The surface this binder covers is a long, mostly helical face, greasy along its middle and dotted with charge. It belongs to an ESAT-6-like protein from Microbacterium, and the sequence shown may be one domain of a longer chain. Everything here, structures and outcomes alike, is computed rather than measured, so a real experiment could disagree with any of it.

Target sequence: MQIKLDPAKHVAFLDEINMSISAIDGELDRLDASVKTLQSAWSGEARDAYRVAQSEWSRSMRELRAFLDHAREGAADAGRKLRAADEGVRGLWG

Starting binder sequence: SALKKHEKAMDKHLKAMKKWVKAAEKYVKEAQKLVDVLKDDDSDDDDVEDAYDDLDDAADDLADAIKDSEKARKKLAKAFKKLKKEPKKDND

Predicted starting complex, target first:
Amino acid sequence: MQIKLDPAKHVAFLDEINMSISAIDGELDRLDASVKTLQSAWSGEARDAYRVAQSEWSRSMRELRAFLDHAREGAADAGRKLRAADEGVRGLWG
Amino acid sequence: SALKKHEKAMDKHLKAMKKWVKAAEKYVKEAQKLVDVLKDDDSDDDDVEDAYDDLDDAADDLADAIKDSEKARKKLAKAFKKLKKEPKKDND
Repeated sequence: MQIKLDPAKHVAFLDEINMSISAIDGELDRLDASVKTLQSAWSGEARDAYRVAQSEWSRSMRELRAFLDHAREGAADAGRKLRAADEGVRGLWG
Repeated sequence: SALKKHEKAMDKHLKAMKKWVKAAEKYVKEAQKLVDVLKDDDSDDDDVEDAYDDLDDAADDLADAIKDSEKARKKLAKAFKKLKKEPKKDND
């Protein structure tokens, strides 16, 4: 039976996801720095209101980084396993 | 105000990134499922095709989430530039 699948497409996509996750980590670092810089430049009521929002964002960023670390590890593992399976299957297919 | 627009854009960007990560986790899970099906001697061609289709569907959903996250990121960058151009206010 002939199977019309393209596992190599998804191996490549898993590699791109892993790189994109690394880029997101860098973006989160830049966002965190930008928020801290803005916070230090203000005073009075504007600073207080922004501090409440910053606290919420900091919590969200911490949660996101934990998810990114998990996703990065999973993507690297799945990519390695799918590549090995594809190379074995591709050898049988021709 | 520029500050309020920046806060809104930040909230939206973080929400889009969370959706991106959730779609990525699902895609990785479907990829692991396909690997398991490929290694299972009891799986037939229909099992492989179904797992691949699920993975391909998850890839499409992830691609959409990536696009939405990039759009939110660009809006945030624009809002940040506008915020840096406006004079700072003390005690509004």

The target offers greasy residues such as F13, I17, L64 and L68, a pair of aromatics in Y50 and W57, and a stretch of very small residues, A71, G74, A75 and A78. Charged residues sit among them: K9, E16 and E27 on helices, K4 and R90 in loops.

The binder lays two helices across this face. On its first helix, L3 and H6 meet the target's Y50, M10 and L14 meet W57, W20 and V21 meet L68, and V35 meets L82. On its second helix, Y52 and D56 lie near the target's H10, A59 and L62 sit against F13, and F80 and L83 reach L38. We change one binder residue at a time and compare each mutant with the parent sequence, meaning the best design so far.

The first mutant carries the swap V to T at position 48, and its predicted affinity for the target is maintained, at about the parent's level. Position 48 is near the start of the binder's second helix. V48 has no steady contact with the target, and T48 only grazes the target's L5. A residue this lightly engaged probably has little to lose when its side chain becomes more polar. The parent sequence stays as it is.

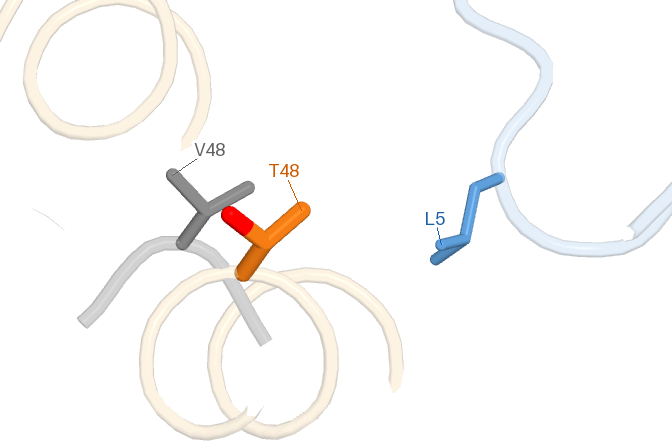
Close-up of V to T at position 48 on the binder, with the old side chain in gray, the new one in orange and the target's L5 in blue. In every panel, a dashed line is a polar contact in that particular model; the text follows the consensus of the predictions, so the two can differ.

Predicted change in binding for the swap W to F at position 20: a large increase. This residue sits mid-way along the binder's first helix. W20 packs against the target's S20, I21 and L68; F20 keeps S20 and L68 and trades I21 for I17. Elsewhere, the backbone of the binder's M10 gains a hydrogen bond to the target's W57, while L76 loses its contact with L31. The likely reason is that phenylalanine stays aromatic and greasy but is smaller, and may fit this patch more easily. The mutant becomes the parent sequence.

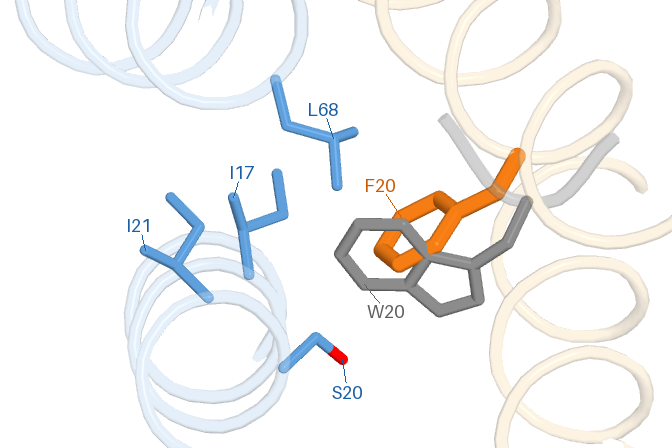
Close-up of W to F at position 20 on the binder, with the target's I17, S20, I21 and L68.

The binder with V to L at position 28 should bind the target far less avidly than the parent sequence, according to the model. On the first helix, V28 lies against the target's A71, G74 and A75, and L28 touches the same three residues. The binder's R73 even gains a salt bridge with the target's E27, though L14 loses M61. The contact list alone doesn't account for so large a drop. One possibility is that the bulkier leucine is crowded here. The parent sequence keeps V28.

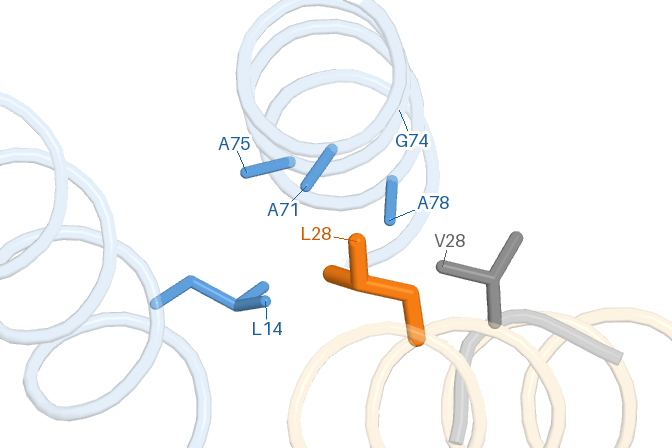
Close-up of V to L at position 28 on the binder, with the target's L14, A71, G74, A75 and A78.

For the mutant with A to Q at position 63, the predicted binding affinity declines sharply. A63 is on the second helix, packed against the target's F13. With Q63 the model no longer settles on a dependable placement for the binder, so there are no new contacts to read. A longer, polar side chain may be a poor partner for a phenylalanine, but that is only an inference. The parent sequence keeps A63.

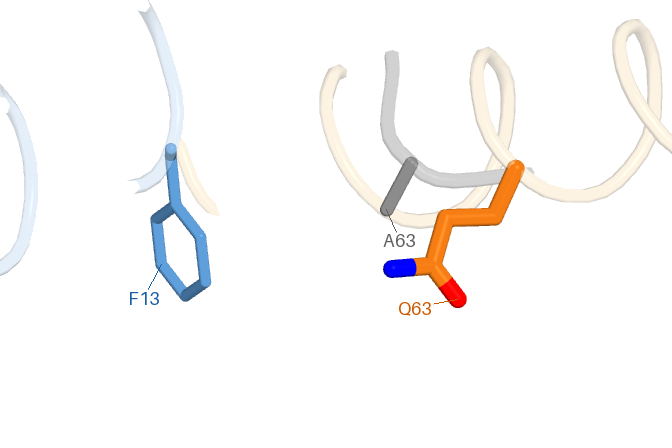
Close-up of A to Q at position 63 on the binder, with the target's F13.

If A to L is made at position 31, binding to the target is probably improved, by a plain margin in the prediction. A31 is on the first helix, one turn beyond V28, and only skims the target's A78 and L82. L31 packs firmly on A75 and A78. Further away, the binder's Y27 gains the target's L5, while D56 gives up its salt bridge with K9 and rests on K4 instead. The larger greasy side chain probably helps by covering small residues that alanine hardly reached. This mutant is the new parent sequence.

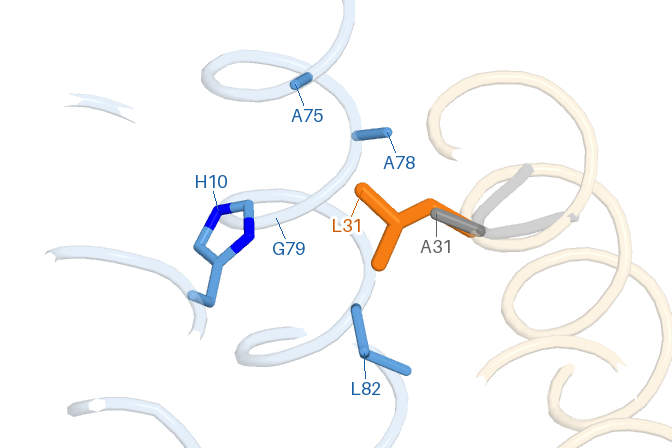
Close-up of A to L at position 31 on the binder, with the target's H10, A75, A78, G79 and L82.

The mutant with A to Q at position 63, now made in the new parent sequence, has a predicted affinity that is maintained, more or less. A63 packs on the target's F13, and this time Q63 does too. The same swap was costly in the earlier parent, and the contacts don't say why the two answers differ. The L31 background may matter, or the prediction may simply be unsteady here. The parent sequence is unchanged.

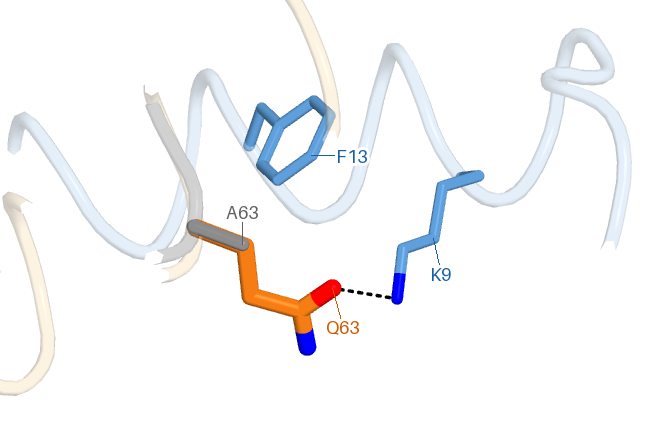
Close-up of A to Q at position 63 on the binder, in the later parent, with the target's K9 and F13.

Predicted change in binding for the swap F to L at position 80: essentially none. F80 sits toward the end of the second helix and packs on the target's L31, S34 and L38. L80 holds on to L31 and S34, lets go of L38 and picks up R30. One greasy side chain replaces another, which probably explains why little changes; an aromatic ring doesn't seem to be required. F80 stays in the parent sequence.

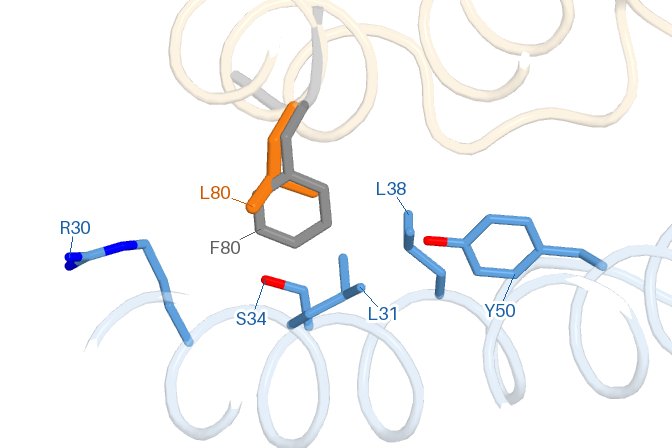
Close-up of F to L at position 80 on the binder, with the target's R30, L31, S34, L38 and Y50.

The binder with E to D at position 25 should bind the target about as avidly as the parent sequence, on this prediction. E25 is on the first helix, at the margin of the interface, where it brushes the target's F67 and A71. D25 brushes A71 alone. The negative charge is kept and the side chain is only slightly shorter, so a small effect is unsurprising. At the far end of the binder, P87 loses its packing on the target's W42 and K88 gains A41. The parent sequence keeps E25.

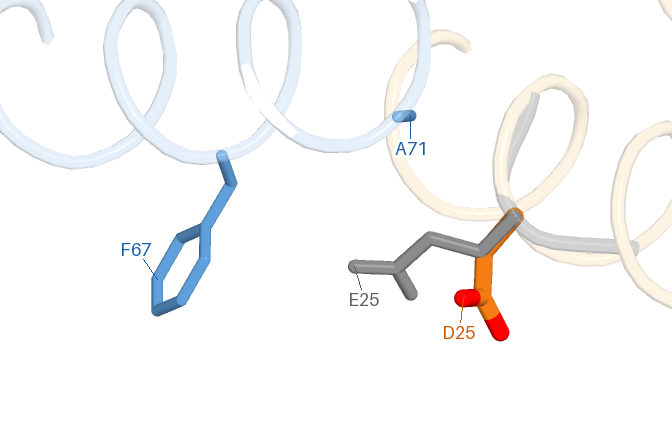
Close-up of E to D at position 25 on the binder, with the target's F67 and A71.

For the mutant with E to Q at position 70, the predicted affinity holds roughly steady. E70 is on the second helix, with its negative charge close to another one, the target's E16. Q70 is neutral and just touches E16. Removing a like-charge clash might be expected to help, but no clear gain appears, so the repulsion is probably weak in this setting. The loss of P87's packing on the target's W42 accompanies the swap. E70 remains in the parent sequence.

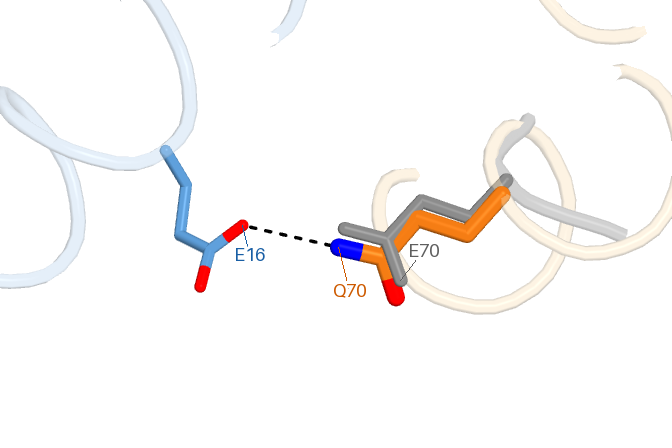
Close-up of E to Q at position 70 on the binder, with the target's E16.

If R to M is made at position 73, binding to the target is probably badly compromised. R73 is on the second helix, lying against the target's A23 and E27. M73 abandons both and packs on S34, and the whole modelled pose shifts. On the first helix, M10 loses its backbone hydrogen bond to the target's W57, and L14 loses S60 and M61. Methionine has no positive charge to offer the acidic E27, which may be part of the cost. The parent sequence keeps R73.

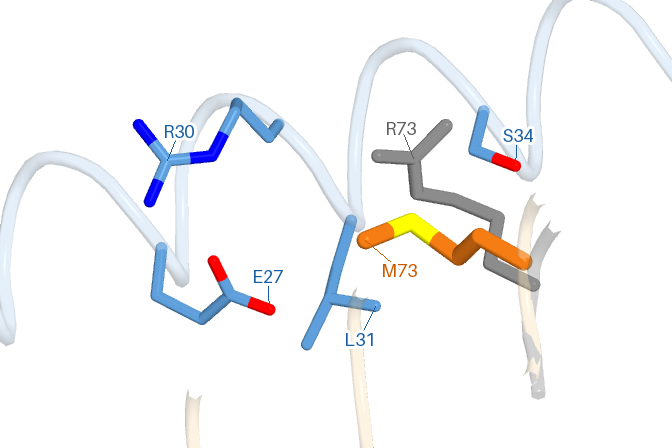
Close-up of R to M at position 73, with the old binder laid onto the new pose and the target's E27, R30, L31 and S34.

The mutant with Y to N at position 27 has a predicted affinity for the target that is greatly decreased. In the parent, Y27 on the first helix packs on the target's L5, H10, F13 and A75 and hydrogen-bonds to H10. N27 does little more than graze S20. The pose shifts, and contacts elsewhere go with it: F20 loses I17, L55 loses L5 and D56 loses K4. Asparagine is small and polar and has no aromatic ring, so it probably can't replace what tyrosine does here. The parent sequence keeps Y27.

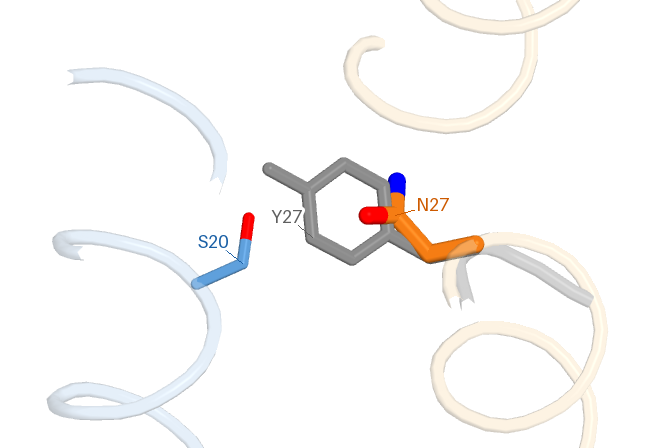
Close-up of Y to N at position 27, with the old binder laid onto the new pose and the target's S20.

Predicted change in binding for the swap Y to W at position 27: a large decrease. Tryptophan keeps an aromatic ring, yet W27 doesn't take over tyrosine's contacts with the target's L5, H10, F13 and A75. It packs on I17, S20, I21 and I24 and hydrogen-bonds to S20, in a different pose altogether. Its greater size may be what this spot can't accept, so being aromatic isn't enough. Y27 stays in the parent sequence.

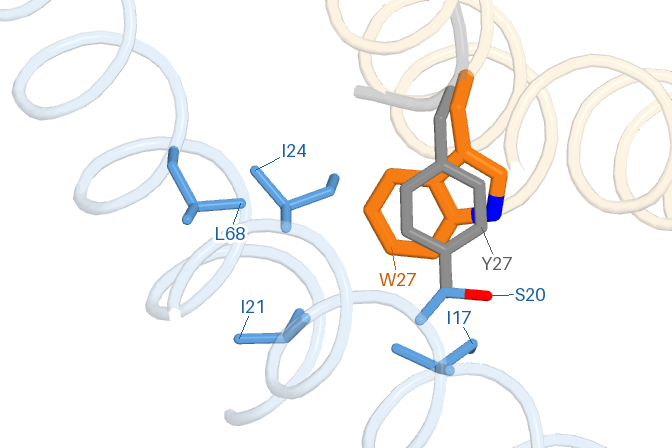
Close-up of Y to W at position 27, with the old binder laid onto the new pose and the target's I17, S20, I21, I24 and L68.

The binder with R to T at position 73 should bind the target much less avidly than the parent sequence, the model suggests. R73 packs on the target's A23 and E27; T73 keeps E27 but drops A23. The pose shifts again, M10's backbone hydrogen bond to W57 disappears, and F20 exchanges I17 and S20 for I24. Threonine is shorter and uncharged. Like methionine, it lacks arginine's positive charge, which fits the idea that this charge matters near E27. The parent sequence keeps R73.

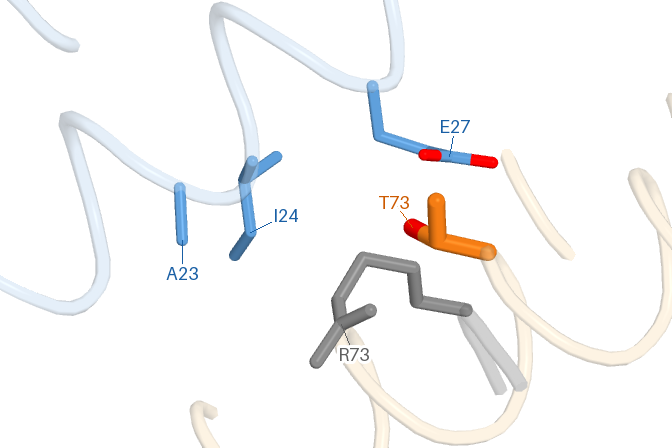
Close-up of R to T at position 73 on the binder, with the target's A23, I24 and E27.

For the mutant with L to M at position 76, the predicted binding affinity holds about steady. L76 is on the second helix and packs on the target's W57. M76 keeps W57 and adds E27. Nearby, the binder's H13 gains packing and a hydrogen bond to W57, R73 forms a salt bridge with E27, and M10 loses its backbone hydrogen bond to W57. Leucine and methionine are both greasy and similar in size, which probably makes the exchange easy. The parent sequence keeps L76.

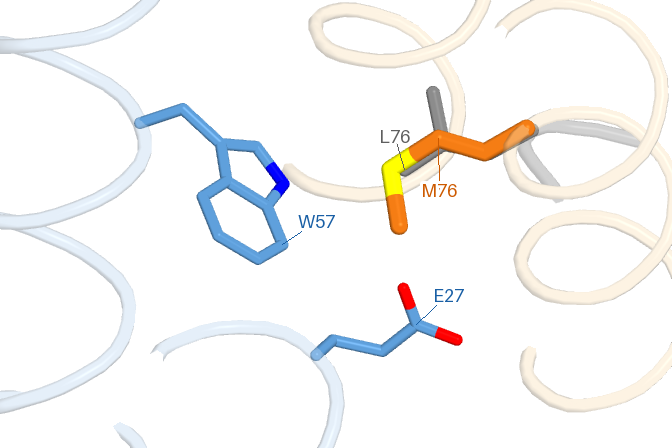
Close-up of L to M at position 76 on the binder, with the target's E27 and W57.

If D to G is made at position 44, binding to the target is probably left almost untouched. D44 lies in the loop joining the binder's two helices and has no steady contact with the target. G44 comes just within touch of the target's R90. Y52 loses I3, P87 loses W42 and A59 gains L5, with no clear net effect. Since D44 engages nothing, its removal probably costs little. It stays in the parent sequence.

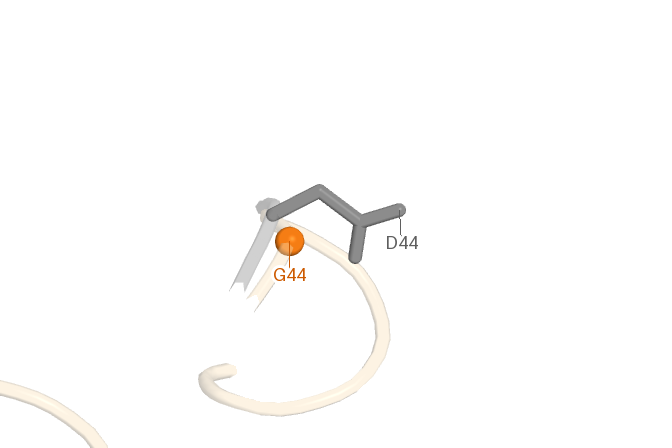
Close-up of D to G at position 44 on the binder, where no target residue is close enough to be drawn.

The mutant with K to M at position 84 has a predicted affinity for the target that is maintained, near enough. K84, late in the second helix, scarcely meets the target's L38. M84 packs on S34, T37 and L38, as a greasier side chain plausibly would. Yet Y52 loses I3 and P87 loses W42, and the extra local packing brings no clear gain overall. The contacts don't settle why. The parent sequence keeps K84.

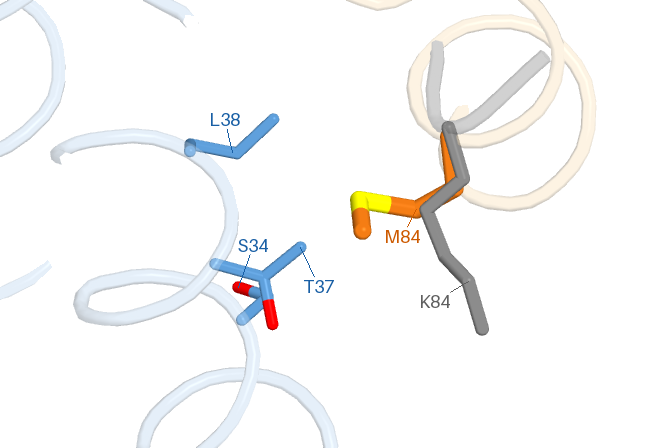
Close-up of K to M at position 84 on the binder, with the target's S34, T37 and L38.

Predicted change in binding for the swap V to Q at position 48: none to speak of. In this parent V48 lightly touches the target's R90 and L92, and Q48 lightly touches V89 and R90. Around it, E49 forms a salt bridge with R90 and Y52 hydrogen-bonds to D86, but Y52 loses I3. As with threonine at this position, a polar side chain is tolerated, probably because the contact is so slight. The parent sequence keeps V48.

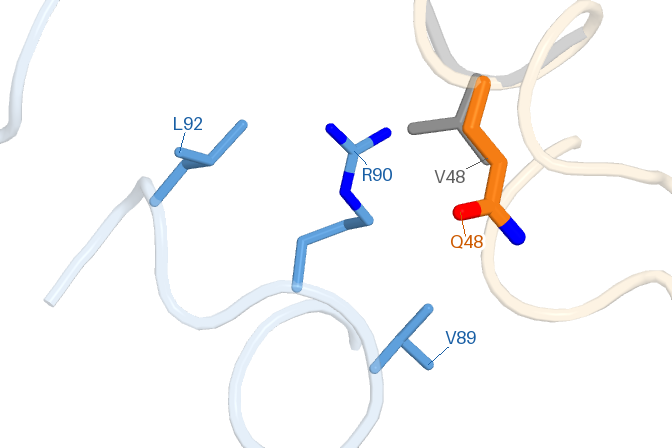
Close-up of V to Q at position 48 on the binder, with the target's V89, R90 and L92.

The binder with L to Q at position 62 should bind the target far less avidly than the parent sequence, by the model's estimate. L62 is on the second helix, against the target's F13, and Q62 still packs there. Meanwhile Y27 loses L5 and A75, and D56 swaps its packing on K4 for a salt bridge with K9. The likeliest reason is polarity: glutamine is a less suitable neighbor than leucine for a greasy ring. The parent sequence keeps L62.

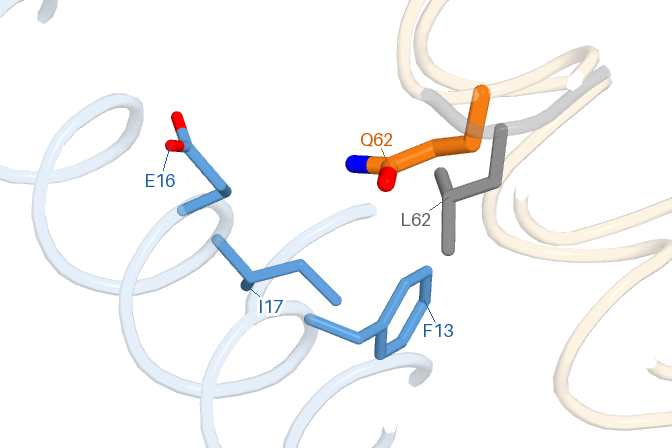
Close-up of L to Q at position 62 on the binder, with the target's F13, E16 and I17.

The best design overall is therefore the parent sequence that carries F20 and L31 together, and it is predicted to bind far better than the starting binder.

Final binder sequence: SALKKHEKAMDKHLKAMKKFVKAAEKYVKELQKLVDVLKDDDSDDDDVEDAYDDLDDAADDLADAIKDSEKARKKLAKAFKKLKKEPKKDND

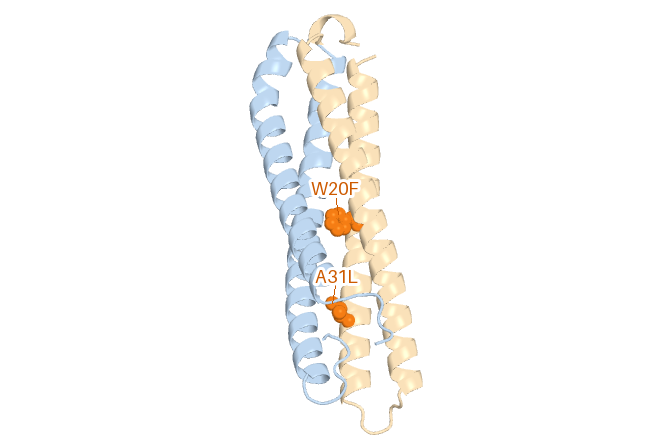
The whole final complex, with the target in pale blue, the binder in pale orange, and the side chains that differ from the start as orange spheres.

What does this target want from a binder? The predictions favor a first helix that is greasy where it faces the target, with side chains matched in size to each spot. At position 20, phenylalanine is preferred to tryptophan against I17, S20 and L68. At position 31, leucine is preferred to alanine over A75 and A78. At position 28, beside A71, G74 and A75, valine is preferred to leucine. Added bulk is thus favored at one place and penalized a turn away, so it pays to judge each position separately.

Position 27 looks the most particular. Tyrosine packs among the target's L5, H10, F13 and A75 and bonds to H10, and neither a small polar residue nor a larger aromatic one replaces it in the model. On the second helix, the predictions favor arginine at position 73, near the acidic E27; both uncharged replacements are costly. Leucine is favored at position 62, against F13. Position 63 calls for caution, since glutamine there is costly in one parent and harmless in the next.

Other positions are more forgiving. At 76 and 80 one greasy side chain can stand in for another, and 25, 44, 48, 70 and 84 accept the swaps tried without a clear change. M10, L14, M17, V21, L34 and V35 also line the modelled interface, but they are untested here, so keeping them greasy is a sensible default rather than a demonstrated need. The things to avoid, on these predictions, are losing the positive charge near E27, placing a polar side chain at position 62, and changing the tyrosine that sits between H10 and F13.